Scientist: How does a small protein grip a site that combines a strand's backbone hydrogen-bonding groups, hydrophobic patches and charges of both signs? That is the problem posed by the preprotein translocase subunit SecB from Alcanivoracaceae.

The target sequence is: MQLKLVDIALRGHVLAMKDDFFPVVADWSEYRIEMKAGVRSCTLLPKENDRTLVRYIVSTGLRWTLASDEKNVAASVEADYGLVFVAPESFDIEAQGAETLRQVVLTAWPYWRQDFLQMATKASLPQVAIPTRPDFESEIF

The starting minibinder, 69 residues long, is: MITPDELVRRNRSPVREVDGVRTVPIRVDLLARIPAAEAIAAGGNPEAAASRFKWALVARPVTEEELRR

Co-folded model of the target and the binder:
Amino acid sequence: MQLKLVDIALRGHVLAMKDDFFPVVADWSEYRIEMKAGVRSCTLLPKENDRTLVRYIVSTGLRWTLASDEKNVAASVEADYGLVFVAPESFDIEAQGAETLRQVVLTAWPYWRQDFLQMATKASLPQVAIPTRPDFESEIF
Amino acid sequence: MITPDELVRRNRSPVREVDGVRTVPIRVDLLARIPAAEAIAAGGNPEAAASRFKWALVARPVTEEELRR
Repeated sequence: MQLKLVDIALRGHVLAMKDDFFPVVADWSEYRIEMKAGVRSCTLLPKENDRTLVRYIVSTGLRWTLASDEKNVAASVEADYGLVFVAPESFDIEAQGAETLRQVVLTAWPYWRQDFLQMATKASLPQVAIPTRPDFESEIF
Repeated sequence: MITPDELVRRNRSPVREVDGVRTVPIRVDLLARIPAAEAIAAGGNPEAAASRFKWALVARPVTEEELRR
């Protein structure tokens, strides 16, 4: 792997629920869970000690929507992470492929799982097992 | 059929440079959807739920804000 992690930080989070949504009495057969994860940007930072540093912003989220109306979001948990890596001197931030982005998301993923559990517990949302890794073998739309 | 690499290539925005700092915005998301009752029935067991969270790599639409820039 060409990138070596030197820092990861939670940059922000959202825990939001609609005023009339009460998880303890919800009929969960009426809902779907939608998860997302994505690299939002890659930034070439100024060199430090002759090292090339790159920063990624990774956004993750899980939301509960009505199965009959996907615009009706009952609850939403989101987190943004900043990851800084040491990269090879030849690293080209404009030429990155899917495998590099996959590895960046995988690096943030355990932090997302922990942060999601903490936020969902505080919100009395049901226990939902976040997979230990995303399935990168999914179909492309 | 579009490969993952081609999807990423088509959905990288042009590099932006501000004060010598270069940033490439990326508009590709991993998405998954599952009925809530099925996820809850797995009872916090990642192994039982793992195959239910099938991820798709998709392009995020360009927002109205991004179009105005």

Colleague: The binder lays a long strand alongside a target strand, with helices and loops covering the surfaces at either end. All structures and binding effects here are predicted by computation, not measured in a laboratory. Each candidate is built on, and compared with, the best so far, the working design.

Scientist: What happens with Leu7Met, Ile26Leu and Trp55Ile in the binder?

Colleague: Leu7 rests on target Ile140, and Ile26 on target Val39 and Leu101. Trp55, in a loop, lies against target Met35, Trp109, Pro134 and Asp135. Predicted affinity falls. Ile55 touches target Pro134 and Phe136 but misses Met35 and Trp109, Leu26 leaves target Leu101, and Met7 only grazes its partner. Poorer hydrophobic packing is plausible, though no single mutation can be blamed.

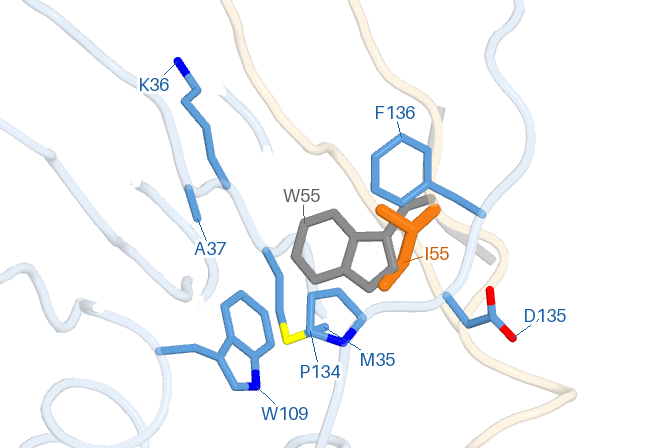
Trp55Ile near target Met35, Trp109 and Pro134, with the old side chain gray, the new one orange and target residues blue. Throughout, dashed lines are the polar contacts of just the one model drawn; some don't hold up in repeat predictions, and the text doesn't count them.

Scientist: And Phe53Glu, in the same loop?

Colleague: Phe53 sits against target Met35 and Pro131. This candidate scores below the working design. Glu53 loses both contacts and merely brushes target Asp135. A carboxylate is probably a poor replacement for a ring on this nonpolar surface.

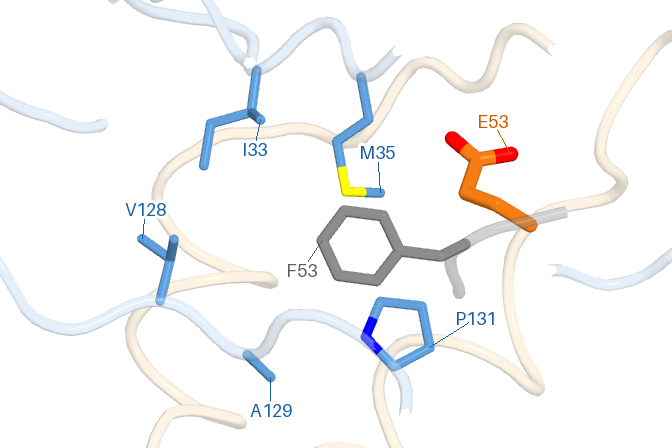
Phe53Glu beside target Met35 and Pro131.

Scientist: What about Arg12Gly?

Colleague: This loop arginine hydrogen-bonds to the backbone of target Glu94 and Gln96 and leans on Glu94. Predicted affinity decreases. Glycine makes no lasting contact, so the likely cost is the loss of the side chain's reach and hydrogen-bond donors.

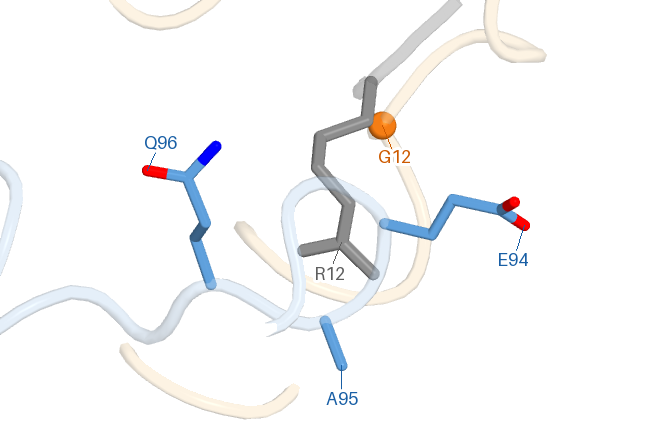
Arg12Gly beside target Glu94, Ala95 and Gln96.

Scientist: Suppose Val8Ser, Ile34Trp and Lys54Arg come together?

Colleague: Val8, in the first helix, meets target Ala98 and Leu101. Ile34, on the long strand, pairs with and packs against target Ile33, while Lys54 has no steady partner. Predicted affinity falls sharply. The complex cannot be modelled reliably, so the new contacts are unknown. A polar serine on a hydrophobic patch or an oversized tryptophan might be responsible.

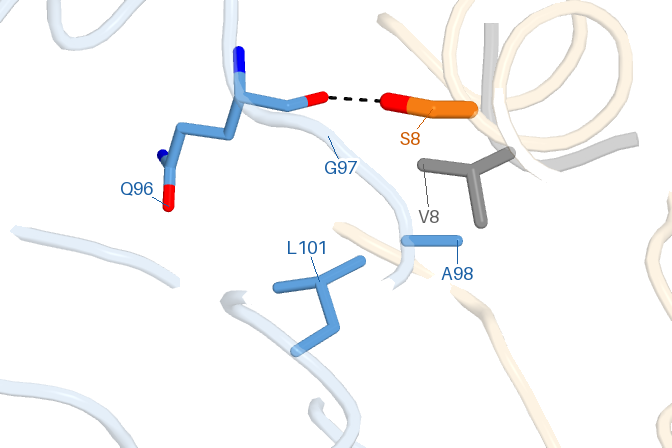
Val8Ser near target Ala98 and Leu101.

Scientist: How does Trp55Phe fare?

Colleague: Trp55 covers target Met35, Trp109, Pro134 and Asp135. Predicted affinity rises, and this becomes the working design. Phe55 keeps the contacts with Met35, Trp109 and Pro134, while binder Ala49 gains target Ala129 and Pro131. The smaller ring may cover the patch while letting its neighbours settle closer.

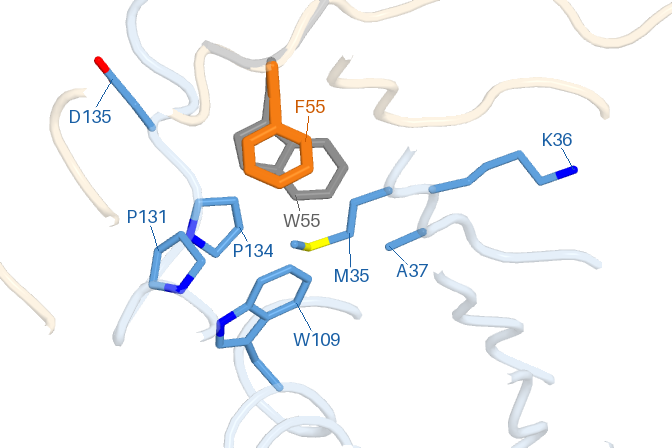
Trp55Phe among target Met35, Trp109 and Pro134.

Scientist: From there, what do Leu30Tyr, Ala49Trp and Phe55Lys do?

Colleague: Leu30 pairs with the backbone of target Ala37 and touches target Phe136. Ala49, in the third helix, and Phe55 make the contacts just described. The candidate scores below the working design. Tyr30 keeps leucine's partners and Trp49 adds target Ile33 and Met35, but Lys55 has no stable contact. Losing that ring is a likely cause, although it is not isolated here.

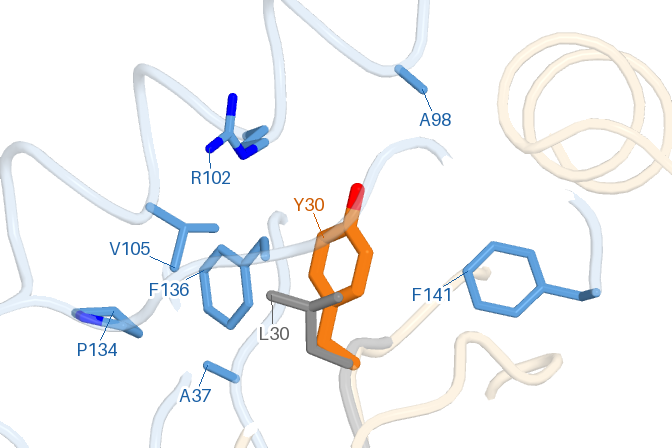
Leu30Tyr near target Ala37 and Phe136.

Scientist: What if Leu30Tyr comes with Asp29Gly instead?

Colleague: Asp29 lies against target Lys36 and forms a salt bridge with target Arg40, while Leu30 meets target Ala37 and Phe136. Predicted affinity is about unchanged, so neither mutation is kept. Gly29 loses the bridge, and Tyr30 adds target Arg102. Either both changes matter little or they offset each other.

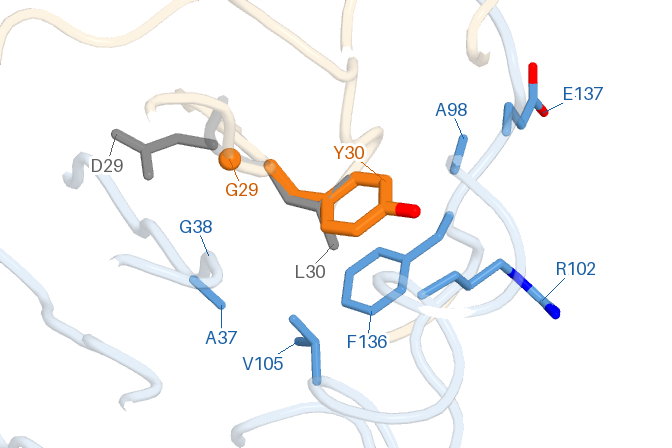
Leu30Tyr and Asp29Gly near target Ala37, Gly38, Arg102 and Phe136.

Scientist: And Arg27Tyr with Asp29Glu?

Colleague: Both are on the long strand, where Arg27 has no steady target contact and Asp29 meets target Lys36 and Arg40. The pair scores above the working design and is carried forward. Tyr27 also lacks a steady partner, and Glu29 keeps Lys36 without the salt bridge, so the contacts do not readily explain the gain. Removing a positive charge near target Arg40 might help.

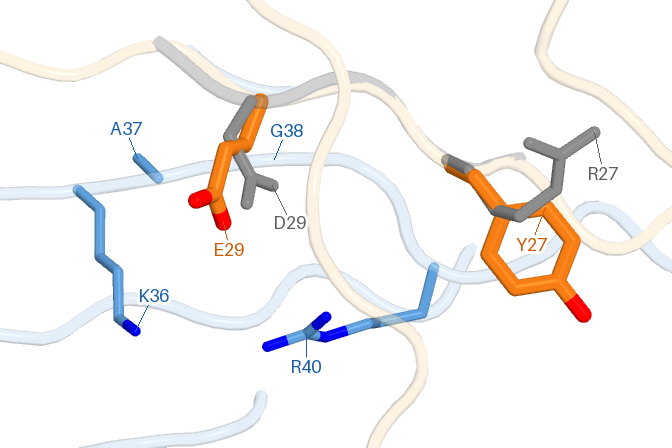
Asp29Glu and Arg27Tyr near target Lys36 and Arg40.

Scientist: What comes of Val24Phe with Ala50Gly?

Colleague: Val24 pairs with the backbone of target Cys42 and rests on target Ile93. Ala50, in the third helix, only skims target Pro131 and Asp135. Predicted affinity decreases steeply. Phe24 adds packing against target Cys42 and Glu94, but binder Arg12 loses its bond to target Gln96, and binder Ile26 leaves target Val39 and Leu101. Gly50 sits much as alanine does. The ring may displace its neighbours, though this pair cannot establish that.

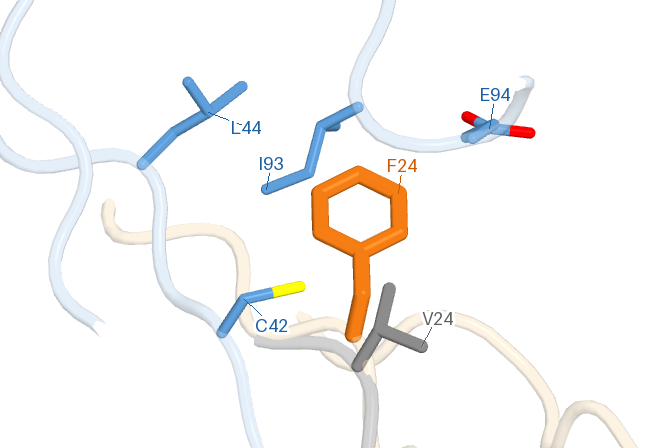
Val24Phe beside target Cys42, Ile93 and Glu94.

Scientist: What does Arg33Lys do?

Colleague: Arg33, on the long strand, touches target Arg32 and forms salt bridges with target Glu34 and Glu70. The candidate scores about level with the working design, which stays. Lys33 still touches Glu34 and bridges to Glu70, suggesting that either positive side chain suits this acidic spot.

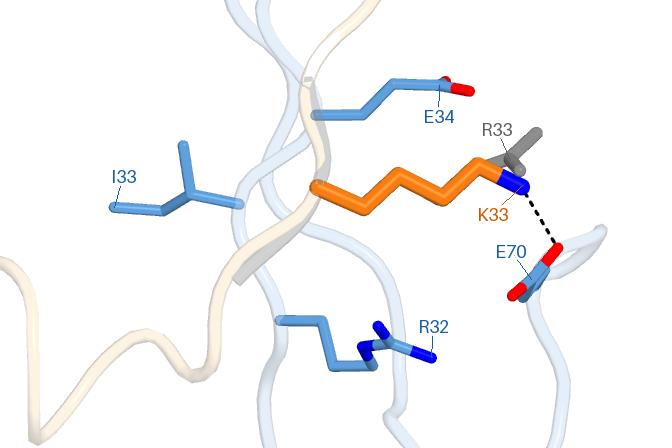
Arg33Lys near target Arg32, Glu34 and Glu70.

Scientist: How about Glu29Asp and Pro46Asp?

Colleague: Glu29 lies against target Lys36, and Pro46, in the third helix, grazes the target around Ala129 and Pro131. Predicted affinity hardly moves, and neither is adopted. Asp29 regains the salt bridge with target Arg40, while Asp46 has no steady partner. Restoring that bridge brings no evident net benefit in this combination.

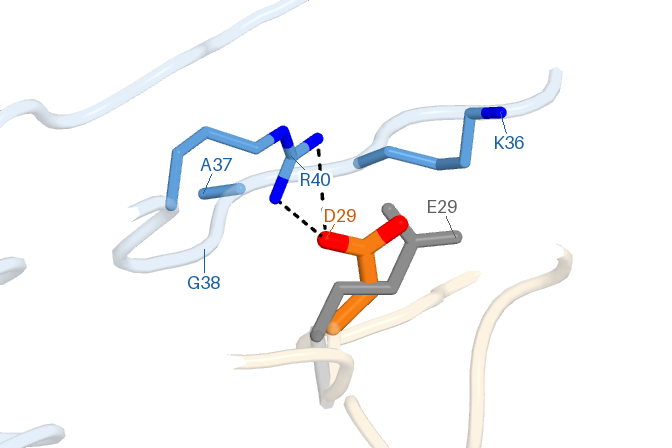
Glu29Asp near target Lys36 and Arg40.

Scientist: And Pro4Glu with Val21Ile?

Colleague: Pro4, in the first helix, lightly touches target Ala98 and Arg102. Val21, on the long strand, skims target Thr43 and Leu44. Predicted affinity holds about steady, leaving the working design in place. Glu4 forms a salt bridge with Arg102, and Ile21 reaches target Pro46. These contacts may be too peripheral to add much.

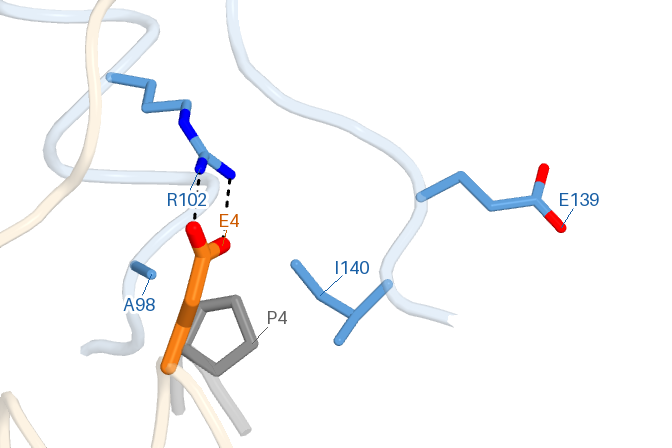
Pro4Glu near target Ala98, Arg102 and Ile140.

Scientist: What about Glu29Lys alone?

Colleague: Glu29 rests on target Lys36, with target Arg40 nearby. This scores far below the working design. Lys29 still touches Lys36, so the likely problem is a positive charge among positive neighbours. That would fit the tolerance of aspartate and glycine in earlier combinations: avoiding repulsion seems to matter more than making a salt bridge.

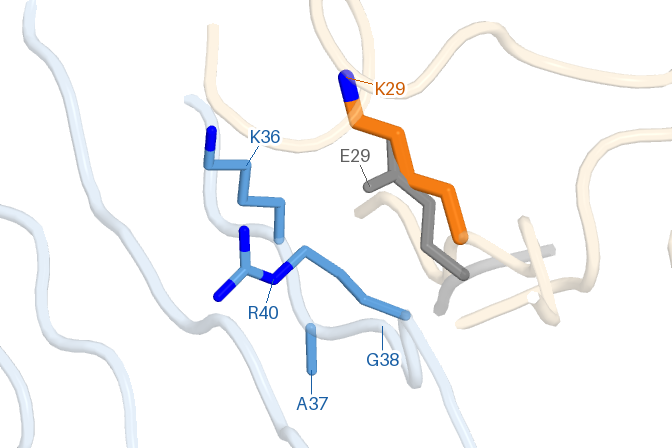
Glu29Lys beside target Lys36 and Arg40.

Scientist: And Val24Phe by itself?

Colleague: Val24 has its backbone pairing with target Cys42 and its side chain on target Ile93. Predicted affinity falls a long way. The ring again adds packing on target Cys42 and Glu94, while binder Arg12, Arg22 and Ile26 lose contacts with target Gln96, Leu44 and Val39, respectively. In this setting, the extra bulk appears to disturb the surrounding fit.

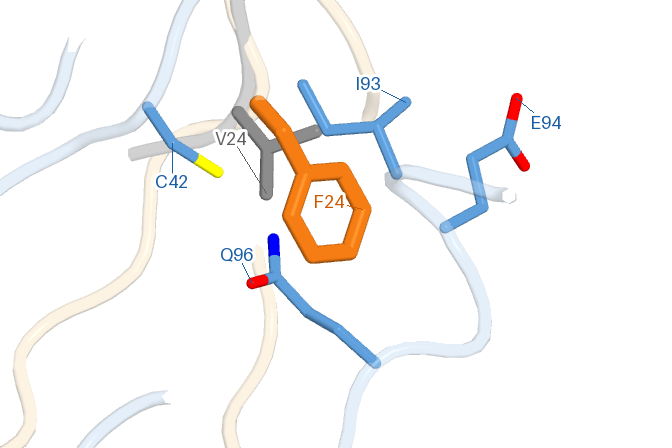
Val24Phe among target Cys42, Ile93, Glu94 and Gln96.

Scientist: And Ala50Gly by itself?

Colleague: Ala50 makes only glancing contact with target Pro131 and Asp135. Predicted affinity is essentially unchanged, and alanine stays. Gly50 grazes the same residues, which points to Val24Phe as the source of the earlier pair's loss.

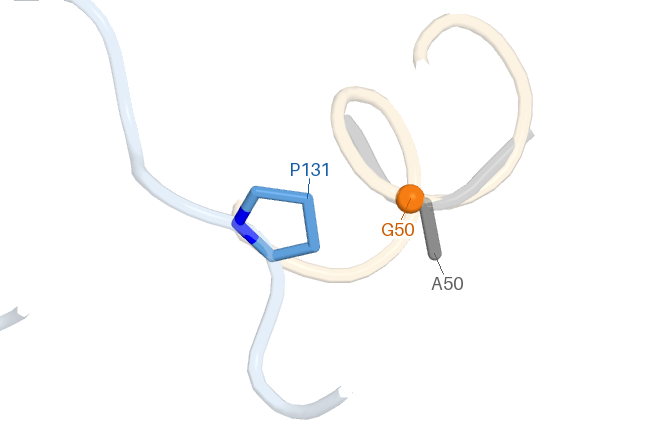
Ala50Gly beside target Pro131.

Scientist: What happens with Val24Phe, Pro25Lys and Phe55Tyr together?

Colleague: Val24 meets target Cys42 and Ile93, Pro25 brushes target Arg40 and Ser41, and Phe55 covers target Met35, Trp109 and Pro134. Predicted affinity increases, and all three enter the working design. Phe24 now lies against target Cys42, Ile93 and Gln96, and Lys25 against Ser41. Tyr55 keeps the ring's packing and adds a backbone hydrogen bond to target Glu137.

Replacing the rigid proline may let the strand accommodate phenylalanine, or tyrosine may compensate from a distance. Their contributions are not separated, but a mutation that is costly alone can evidently belong to a favorable combination.

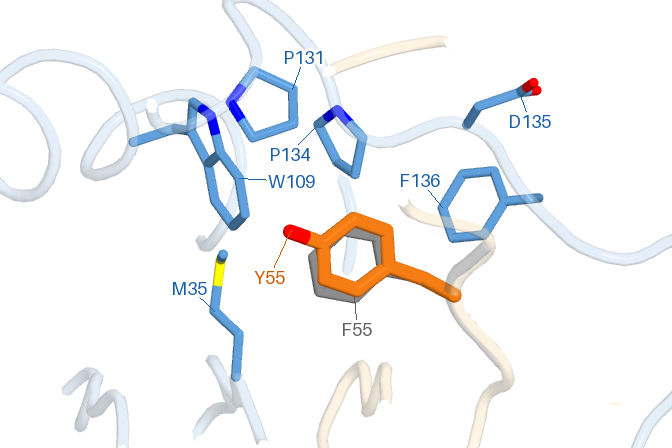
Phe55Tyr among target Met35, Trp109, Pro134 and Asp135.

Scientist: Which design is best overall?

Colleague: That one. It carries Val24Phe, Pro25Lys, Arg27Tyr, Asp29Glu and Trp55Tyr, scores far above the start, and has a confidently predicted interface.

Its sequence is: MITPDELVRRNRSPVREVDGVRTFKIYVELLARIPAAEAIAAGGNPEAAASRFKYALVARPVTEEELRR

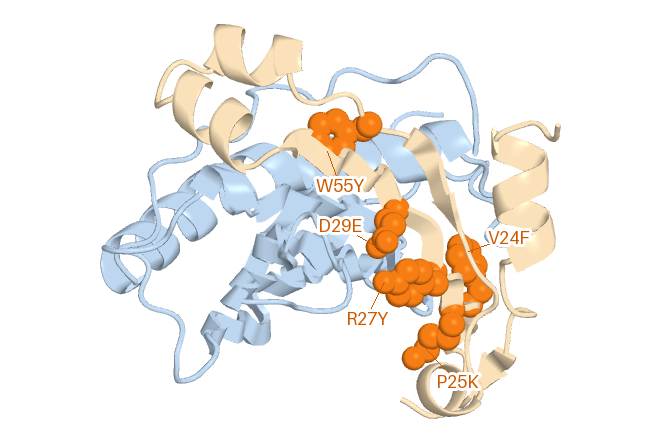
The whole final complex, with the target pale blue, the binder pale orange and side chains that differ from the start as orange spheres.

Scientist: So what does this target want from a binder?

Colleague: The predictions favor a long strand, binder Arg22 through Ile34, whose backbone pairs with the target from Leu44 back to Ile33, with hydrophobic support at both ends. At one end, they favor aromatic rings at binder positions 53 and 55, over target Met35, Trp109, Pro131 and Pro134. Phenylalanine at 55 scores above tryptophan, and tyrosine appears in the best combination. At the other end, the best design keeps nonpolar Val8 against target Ala98 and Leu101, and Arg12 hydrogen-bonded to target Glu94.

Along the strand, they favor an acidic or at least uncharged residue at binder position 29, near target Lys36 and Arg40, and accept arginine or lysine at 33, near target Glu34 and Glu70.

In the binder, they argue against lysine at 29, glutamate at 53, glycine at 12 and, less certainly, nonaromatic residues at 55. The combination of Val8Ser, Ile34Trp and Lys54Arg is also one to avoid. Phenylalanine at 24 is strongly disfavored alone, and is favored here only alongside Lys25 and Tyr55.